The target was YecH, an uncharacterized protein from Escherichia coli.

Target sequence: MDSIHGHEVLNMMIESGEQYTHASLEAAIKARFGEQARFHTCSAEGMTAGELVAFLAAKGKFIPSKDGFSTDQSKICRH

Starting antibody Fv, with its heavy chain (HC) and light chain (LC) each numbered sequentially: VH: QVQLQQSGPRLVRPSQTLSLTCAISGDSVSSSSSVWSWIRQSPSRGLEWLGRTYYQSRWYDDYAVSVKSRITVNPDTSRNQFTLQLNSVTPEDTALYYCARSSSDDDDPKFEFDYWGQGTLVTVSS VL: QSALTQPASVSGSPGQSITISCTGTSSNIGVFDDVSWYQQHPDKAPKVLLYEVSKRASGVSSRFSGSKSGNTASLTISGLQAEDQADYHCSSFDAKTPLVFGGGTKLTVL

A model of the two together, with the target as the first chain:
Amino acid sequence: MDSIHGHEVLNMMIESGEQYTHASLEAAIKARFGEQARFHTCSAEGMTAGELVAFLAAKGKFIPSKDGFSTDQSKICRH
Amino acid sequence: QVQLQQSGPRLVRPSQTLSLTCAISGDSVSSSSSVWSWIRQSPSRGLEWLGRTYYQSRWYDDYAVSVKSRITVNPDTSRNQFTLQLNSVTPEDTALYYCARSSSDDDDPKFEFDYWGQGTLVTVSS
Amino acid sequence: QSALTQPASVSGSPGQSITISCTGTSSNIGVFDDVSWYQQHPDKAPKVLLYEVSKRASGVSSRFSGSKSGNTASLTISGLQAEDQADYHCSSFDAKTPLVFGGGTKLTVL
């Protein structure tokens, strides 16, 4: 099973236009990519969906709002 | 070059709010390449990261899960400083408190702390 | 209990090499490369030695090196000197907290 890059989750969020919580984003990731999917970035490998969400939050990839968070194209690394 | 100077009371009563200030020289609190944290150290729990604030097109805050309900970290751009407020303290909050800087490269806020304040020993006691 | 486990103390003689371990879980060290090491002398603030597992901070001697395997990160100090006597702390990004430290290791140079 190939690992999924965290950018694909950021793209999913942009495509949906939804506001997320940590829980609803984790659920959406699992629905889109599978319950057993693993994720990576340049500095992390083998993450679960929940670990990826925590990692992206800590890397400033989410834009907070009153009812959750989203992201946009400016948060996507070009590498 | 970057220097962090701490100030604040050294004795706080239980149930009160602990407030500390970290003044910055040689850098700006609003620099997009810097992240500003509070870390404490006690004999029983060692080092604990408490929270941070940083600016990347907007202000971001992150807090340790253990204190999230009681903590606020605020930047003050006019005085070039940042503050810690920790509400409802108990004797378990007695510790040596540090402010610290880490870098943010390419909008990647990091957790390696390259500059530290001098430390403020805060005692929470009746 | 600290989220990361370090030995409480280690000792060595001048000129020896020693290694300090930092053991976490698959939710921190096992997954993330955001692992750092700090040296702390008495009554001083910690000083960063290594970050991202093995990268040396500016001005840090090549006698200090780092690695990780599985859930364990290691700091190795070669050519021990008296001034290496200090406390050593590890840290890691953690999916829940988001930053955790080890309990610290006191190094004595005999």

Every structure and binding outcome here came from a computed prediction, and none was measured.

## Design 1

HC Phe111 to Met was paired with LC Asp34 to Leu. The phenylalanine had no consistent target contact, while the aspartate formed a salt bridge with target Lys59. Through these mutations, predicted affinity rose sharply, and both were carried forward.

LC Leu34 lay against target Ser43 and Phe55, while HC Met111 made no lasting contact. Covering an aromatic ring may have been worth more than the salt bridge, though neither mutation was tested alone.

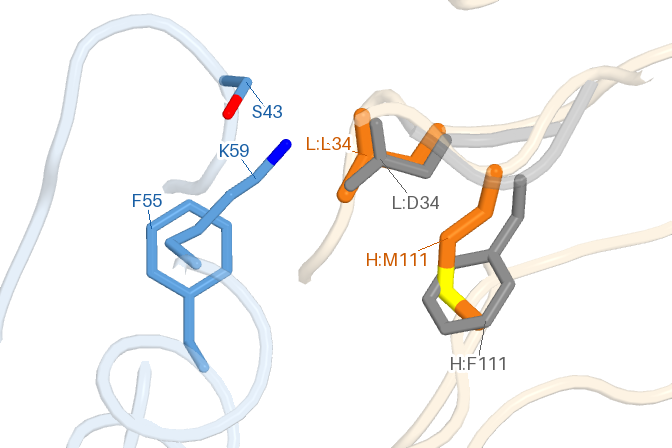
LC Asp34 to Leu and HC Phe111 to Met, with old side chains gray, new ones orange, and target Ser43, Phe55 and Lys59 blue. Here and below, any dashes link polar atoms that lie close in one sampled model; the text counts only contacts that most of the models share.

## Design 2

HC Gln56 to Lys accompanied LC Val31 to Leu. The glutamine grazed target Lys75; the valine touched target Met47 and shared a backbone hydrogen bond with target Glu45. Placed in the running best, the pair shifted predicted binding very unfavorably and was dropped.

HC Lys56 made no stable contact. LC Leu31 additionally reached target Gly46 and Glu51, but the hydrogen bonds from LC Ser27 to target Glu51 and HC Tyr60 to target Phe62 disappeared. The longer leucine may have displaced its neighbors.

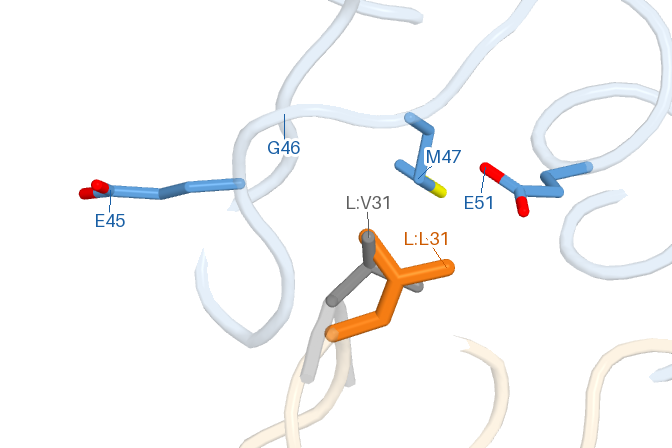
LC Val31 to Leu, with target Glu45, Gly46, Met47 and Glu51.

## Design 3

LC Phe32 to Val removed a ring that rested on target Ala44, Met47 and Phe55. Carrying this mutation, the modelled complex appeared far less stable than the running best, which stood.

The valine touched target Ser43, Ala44 and Phe55 but missed Met47, and the flanking LC Val31 and LC Asp33 lost their backbone hydrogen bonds to the target. A large ring here probably held the loop in position.

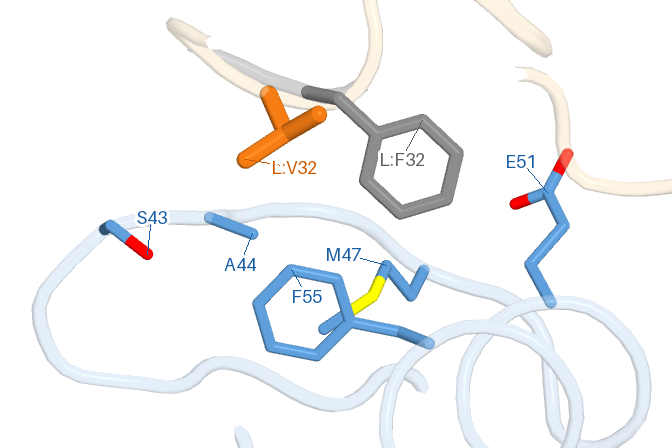
LC Phe32 to Val, with target Ala44, Met47 and Phe55.

## Design 4

HC Arg58 to Ser and LC Ala95 to Val changed residues touching target Pro64 and Glu51, respectively. In this binder, the mutations reduced predicted binding and were not kept.

The serine no longer reached target Pro64. The valine still met target Glu51, but LC Ser27 lost its hydrogen bond to that glutamate, possibly through crowding.

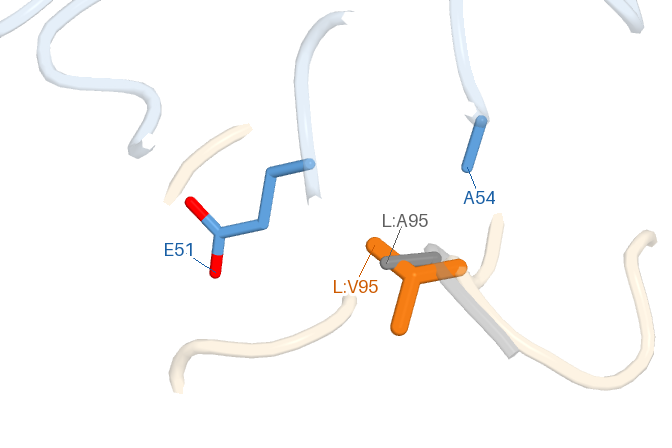
LC Ala95 to Val, with target Glu51 and Ala54.

## Design 5

HC Pro109 to Asp came with LC Ala95 to Met. The proline had rested against target Lys59, and the alanine against target Glu51. Due to these mutations, the modelled interaction was severely undermined, and both were discarded.

The binder could not be placed reliably on the target, so no contacts were available to explain the loss.

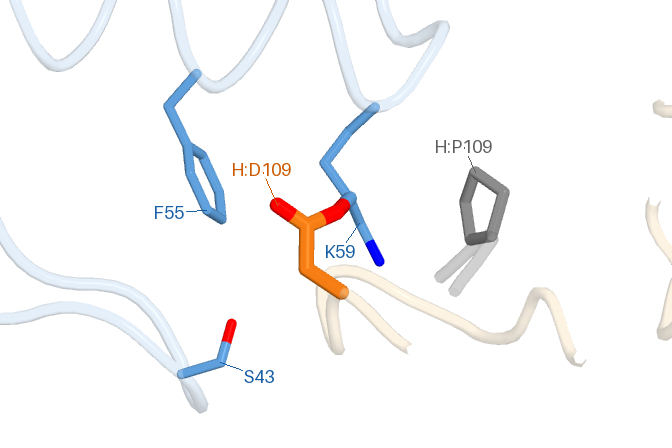
HC Pro109 to Asp, with the old binder laid onto the new pose beside target Ser43, Phe55 and Lys59.

## Design 6

LC Val31 to Ala shortened the side chain touching target Met47. The variant's predicted affinity was much lower than that of the running best, so valine stayed.

Alanine preserved the backbone bond with target Glu45 but lost target Met47, and HC Tyr60 lost its bond to target Phe62. Backbone pairing apparently needed support from side-chain packing. Together with design 2, this suggested a site suited to valine's size.

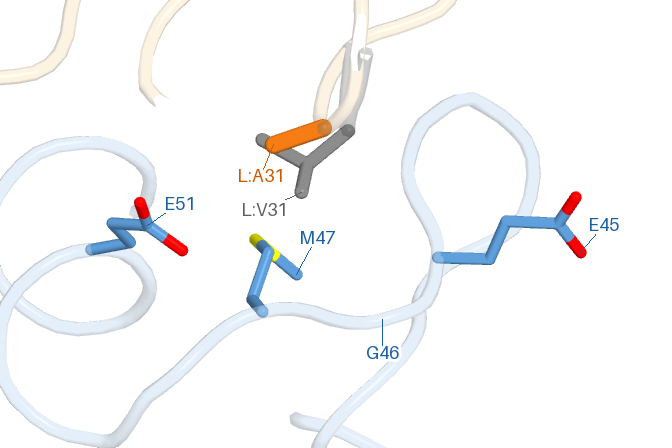
LC Val31 to Ala, with target Glu45, Gly46, Met47 and Glu51.

## Design 7

HC Asp108 to Arg reversed the charge of a residue salt-bridged to target Lys59. With this modification, computed affinity fell steeply, and the aspartate was retained.

The arginine hydrogen-bonded to target His79 but sat near the positive target Lys61, while HC Tyr60 lost its bonds to target Phe62 and Lys75. Trading attraction for repulsion among these lysines was the likely cost.

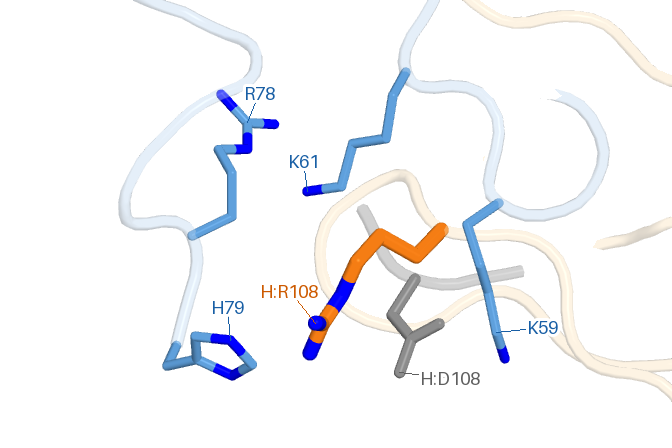
HC Asp108 to Arg, with target Lys59, Lys61, Arg78 and His79.

## Design 8

LC Ser26 to Asn altered a residue that only brushed target Glu51. Introduced into the running best, it left predicted binding about where it was and was not adopted.

The asparagine stayed equally marginal, so this position probably contributed little. A new contact between HC Asp106 and target His79 brought no evident benefit.

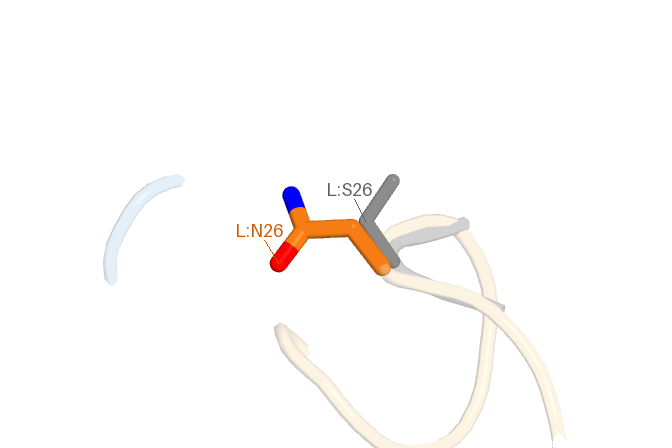
LC Ser26 to Asn, with no target residue near enough to draw.

## Design 9

HC Arg58 to Ser returned, now with LC Asp33 to Tyr. The arginine touched target Pro64, and the aspartate lay against target Ser43, sharing a backbone hydrogen bond with it. Carrying both mutations, the modelled complex appeared more stable, and this design became the running best.

LC Tyr33 kept the contacts with target Ser43 and added packing and a hydrogen bond to target Glu45. HC Ser58 again made no lasting contact. Replacing a negative charge near a glutamate with a neutral hydrogen-bond donor plausibly helped, although the tyrosine was never tested alone.

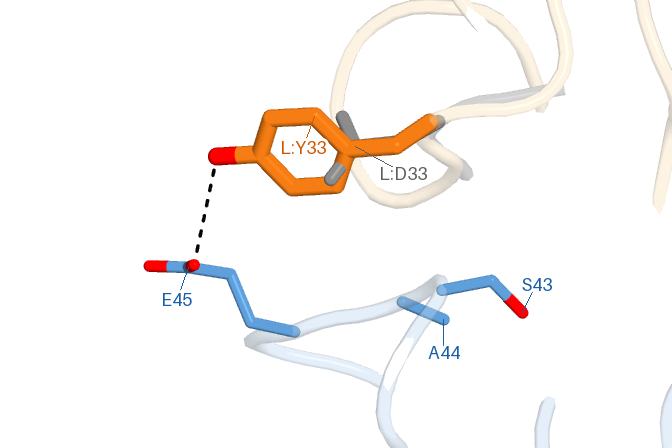
LC Asp33 to Tyr, with target Ser43, Ala44 and Glu45.

## Design 10

LC Thr97 to Asn changed a residue with no persistent target contact. In this binder, the mutation did not appreciably alter predicted binding and was left behind.

The asparagine did not engage the target either. Elsewhere, HC Asp105 and HC Asp108 reached target His79 while LC Tyr33 lost its packing against target Glu45, changes that may have offset each other.

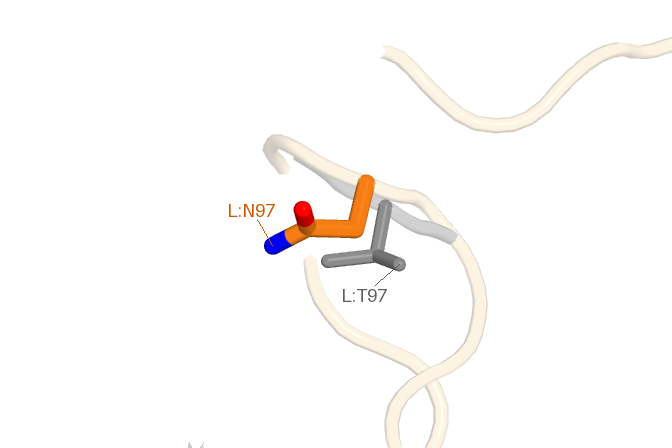
LC Thr97 to Asn, with no target residue close enough to show.

## Design 11

LC Phe32 to Tyr added a hydroxyl to the ring contacting target Ala44, Met47 and Phe55. Due to this mutation, the predicted interaction was slightly reinforced, giving a new running best.

The tyrosine kept all three contacts, touched target Glu51 and hydrogen-bonded to its backbone. LC Val31 also reached target Glu51 and LC Phe93 met target Ala54, though LC Leu34 left target Ser43. The small gain probably came from adding a polar anchor while preserving the ring.

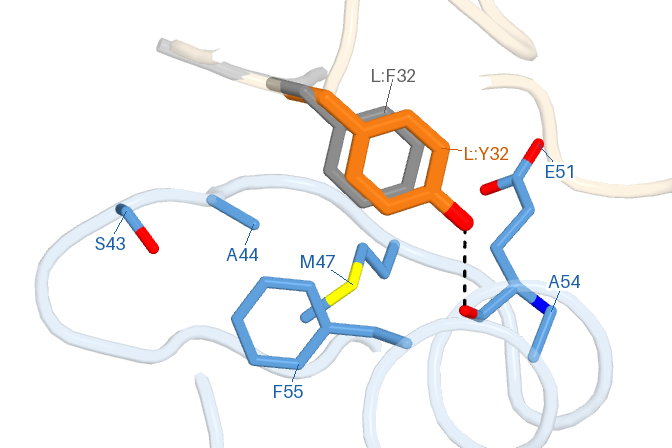
LC Phe32 to Tyr, with target Ala44, Met47, Glu51 and Phe55.

## Design 12

LC Tyr32 to Phe and LC Tyr33 to Asn replaced side chains hydrogen-bonded to target Glu51 and Glu45, respectively. The variant's computed affinity seemed slightly lower than that of the running best, so both tyrosines stayed.

Both hydrogen bonds vanished, although LC Asn33 still paired with the backbone of target Ser43. The reversion alone might have explained so small a loss, and a new salt bridge from HC Asp107 to target Arg78 may have cushioned it.

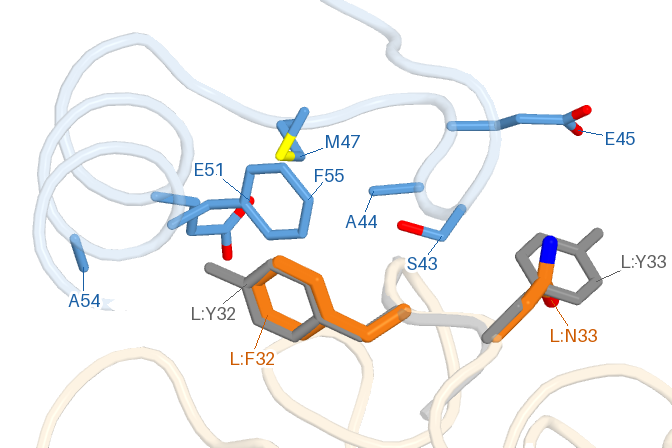
LC Tyr32 to Phe and LC Tyr33 to Asn, with target Ser43, Glu45, Met47, Glu51 and Phe55.

## Design 13

HC Pro109 to Trp replaced the compact ring resting on target Lys59. Through this change, predicted affinity fell greatly, and the proline remained.

The tryptophan spread over target Ala58, Lys59 and Gly60, but HC Tyr60 and LC Ser27 lost their hydrogen bonds to the target. Proline's rigidity may have maintained a loop shape that neither tryptophan nor the earlier aspartate could support.

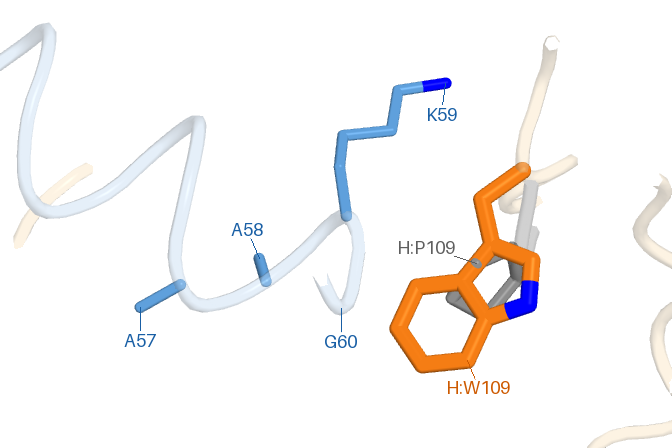
HC Pro109 to Trp, with target Ala57, Ala58, Lys59 and Gly60.

## Design 14

HC Tyr54 to Val was combined with LC Ser27 to Asn. The tyrosine skimmed target Ala57, Ala58 and Gly60, and the serine hydrogen-bonded to target Glu51. Placed in the running best, the pair shifted predicted binding far downward and was rejected.

No dependable bound arrangement emerged, leaving both the cause and each mutation's share unresolved.

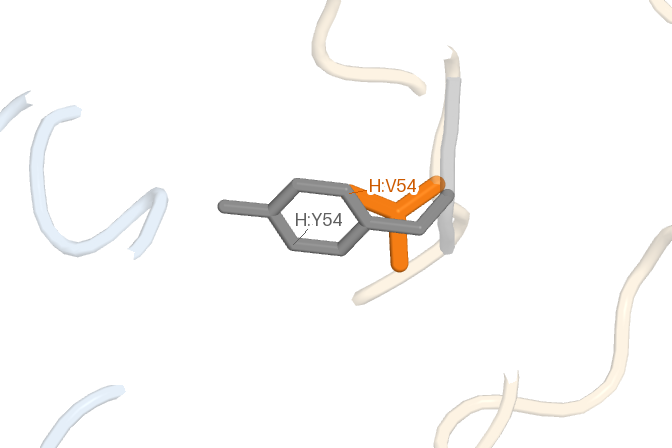
HC Tyr54 to Val, with the old binder laid onto the new pose and no target residue near enough to draw.

## Design 15

LC Ser27 to Tyr and LC Val31 to Tyr enlarged two residues at target Glu51; the valine also contacted target Glu45, Gly46 and Met47. Carrying both, the modelled complex appeared far less stable than the running best, which was retained.

LC Tyr31 added hydrogen bonds to target Arg38 and Glu51. However, LC Tyr27 touched target Glu51 without the serine's hydrogen bond, and LC Tyr32 lost its packing there. Two more rings probably overcrowded this patch.

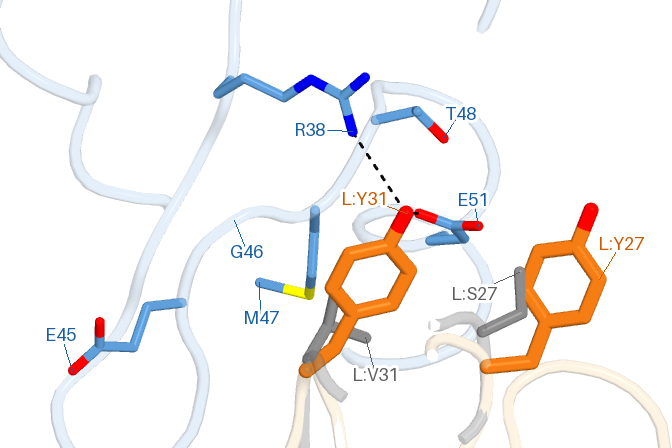
LC Ser27 to Tyr and LC Val31 to Tyr, with target Arg38, Glu45, Met47 and Glu51.

## What the predictions favored

Design 11 was the overall best, with far stronger predicted binding than the start and a confidently modelled interface. It carried HC Arg58 to Ser, HC Phe111 to Met, LC Phe32 to Tyr, LC Asp33 to Tyr and LC Asp34 to Leu.

Final sequence: VH: QVQLQQSGPRLVRPSQTLSLTCAISGDSVSSSSSVWSWIRQSPSRGLEWLGRTYYQSSWYDDYAVSVKSRITVNPDTSRNQFTLQLNSVTPEDTALYYCARSSSDDDDPKMEFDYWGQGTLVTVSS VL: QSALTQPASVSGSPGQSITISCTGTSSNIGVYYLVSWYQQHPDKAPKVLLYEVSKRASGVSSRFSGSKSGNTASLTISGLQAEDQADYHCSSFDAKTPLVFGGGTKLTVL

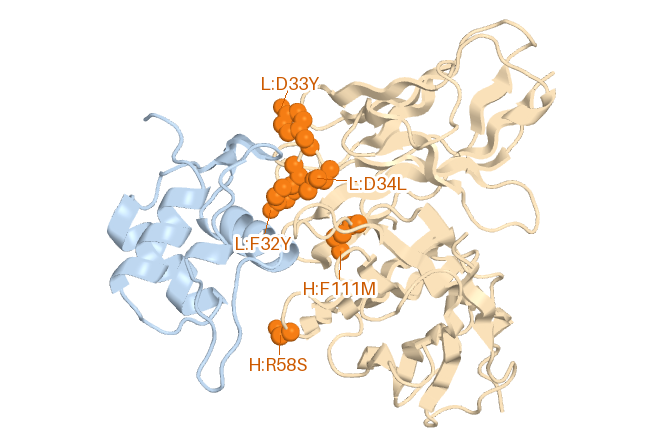
The final complex, with the target pale blue, the binder pale orange and side chains differing from the start as orange spheres.

The predictions favored a first LC binding loop that paired with the backbone of target Ser43 and Glu45 while covering target Met47 and Phe55. The preferred combination was a compact valine at LC 31, an aromatic ring at LC 32 (tyrosine by a small margin), a neutral hydrogen-bond donor at LC 33 and a hydrophobic residue at LC 34. The last two preferences rested on paired mutations.

Around this core, the best model kept the small LC Ser27 and LC Ala95 beside target Glu51, and the aromatic LC Phe93 over target Ala54, Phe55 and Ala58. The acidic HC Asp108 and rigid HC Pro109 met target Lys59, while HC Arg52 and HC Tyr60 hydrogen-bonded to the target backbone.

The predictions disfavored shrinking LC 31 or LC 32, placing a positive charge at HC 108 and replacing HC Pro109. Paired mutations also cautioned against extra bulk at LC 27, LC 31 and LC 95. New contacts did not rescue predicted binding in any design that lost the hydrogen bond from HC Tyr60 to target Phe62.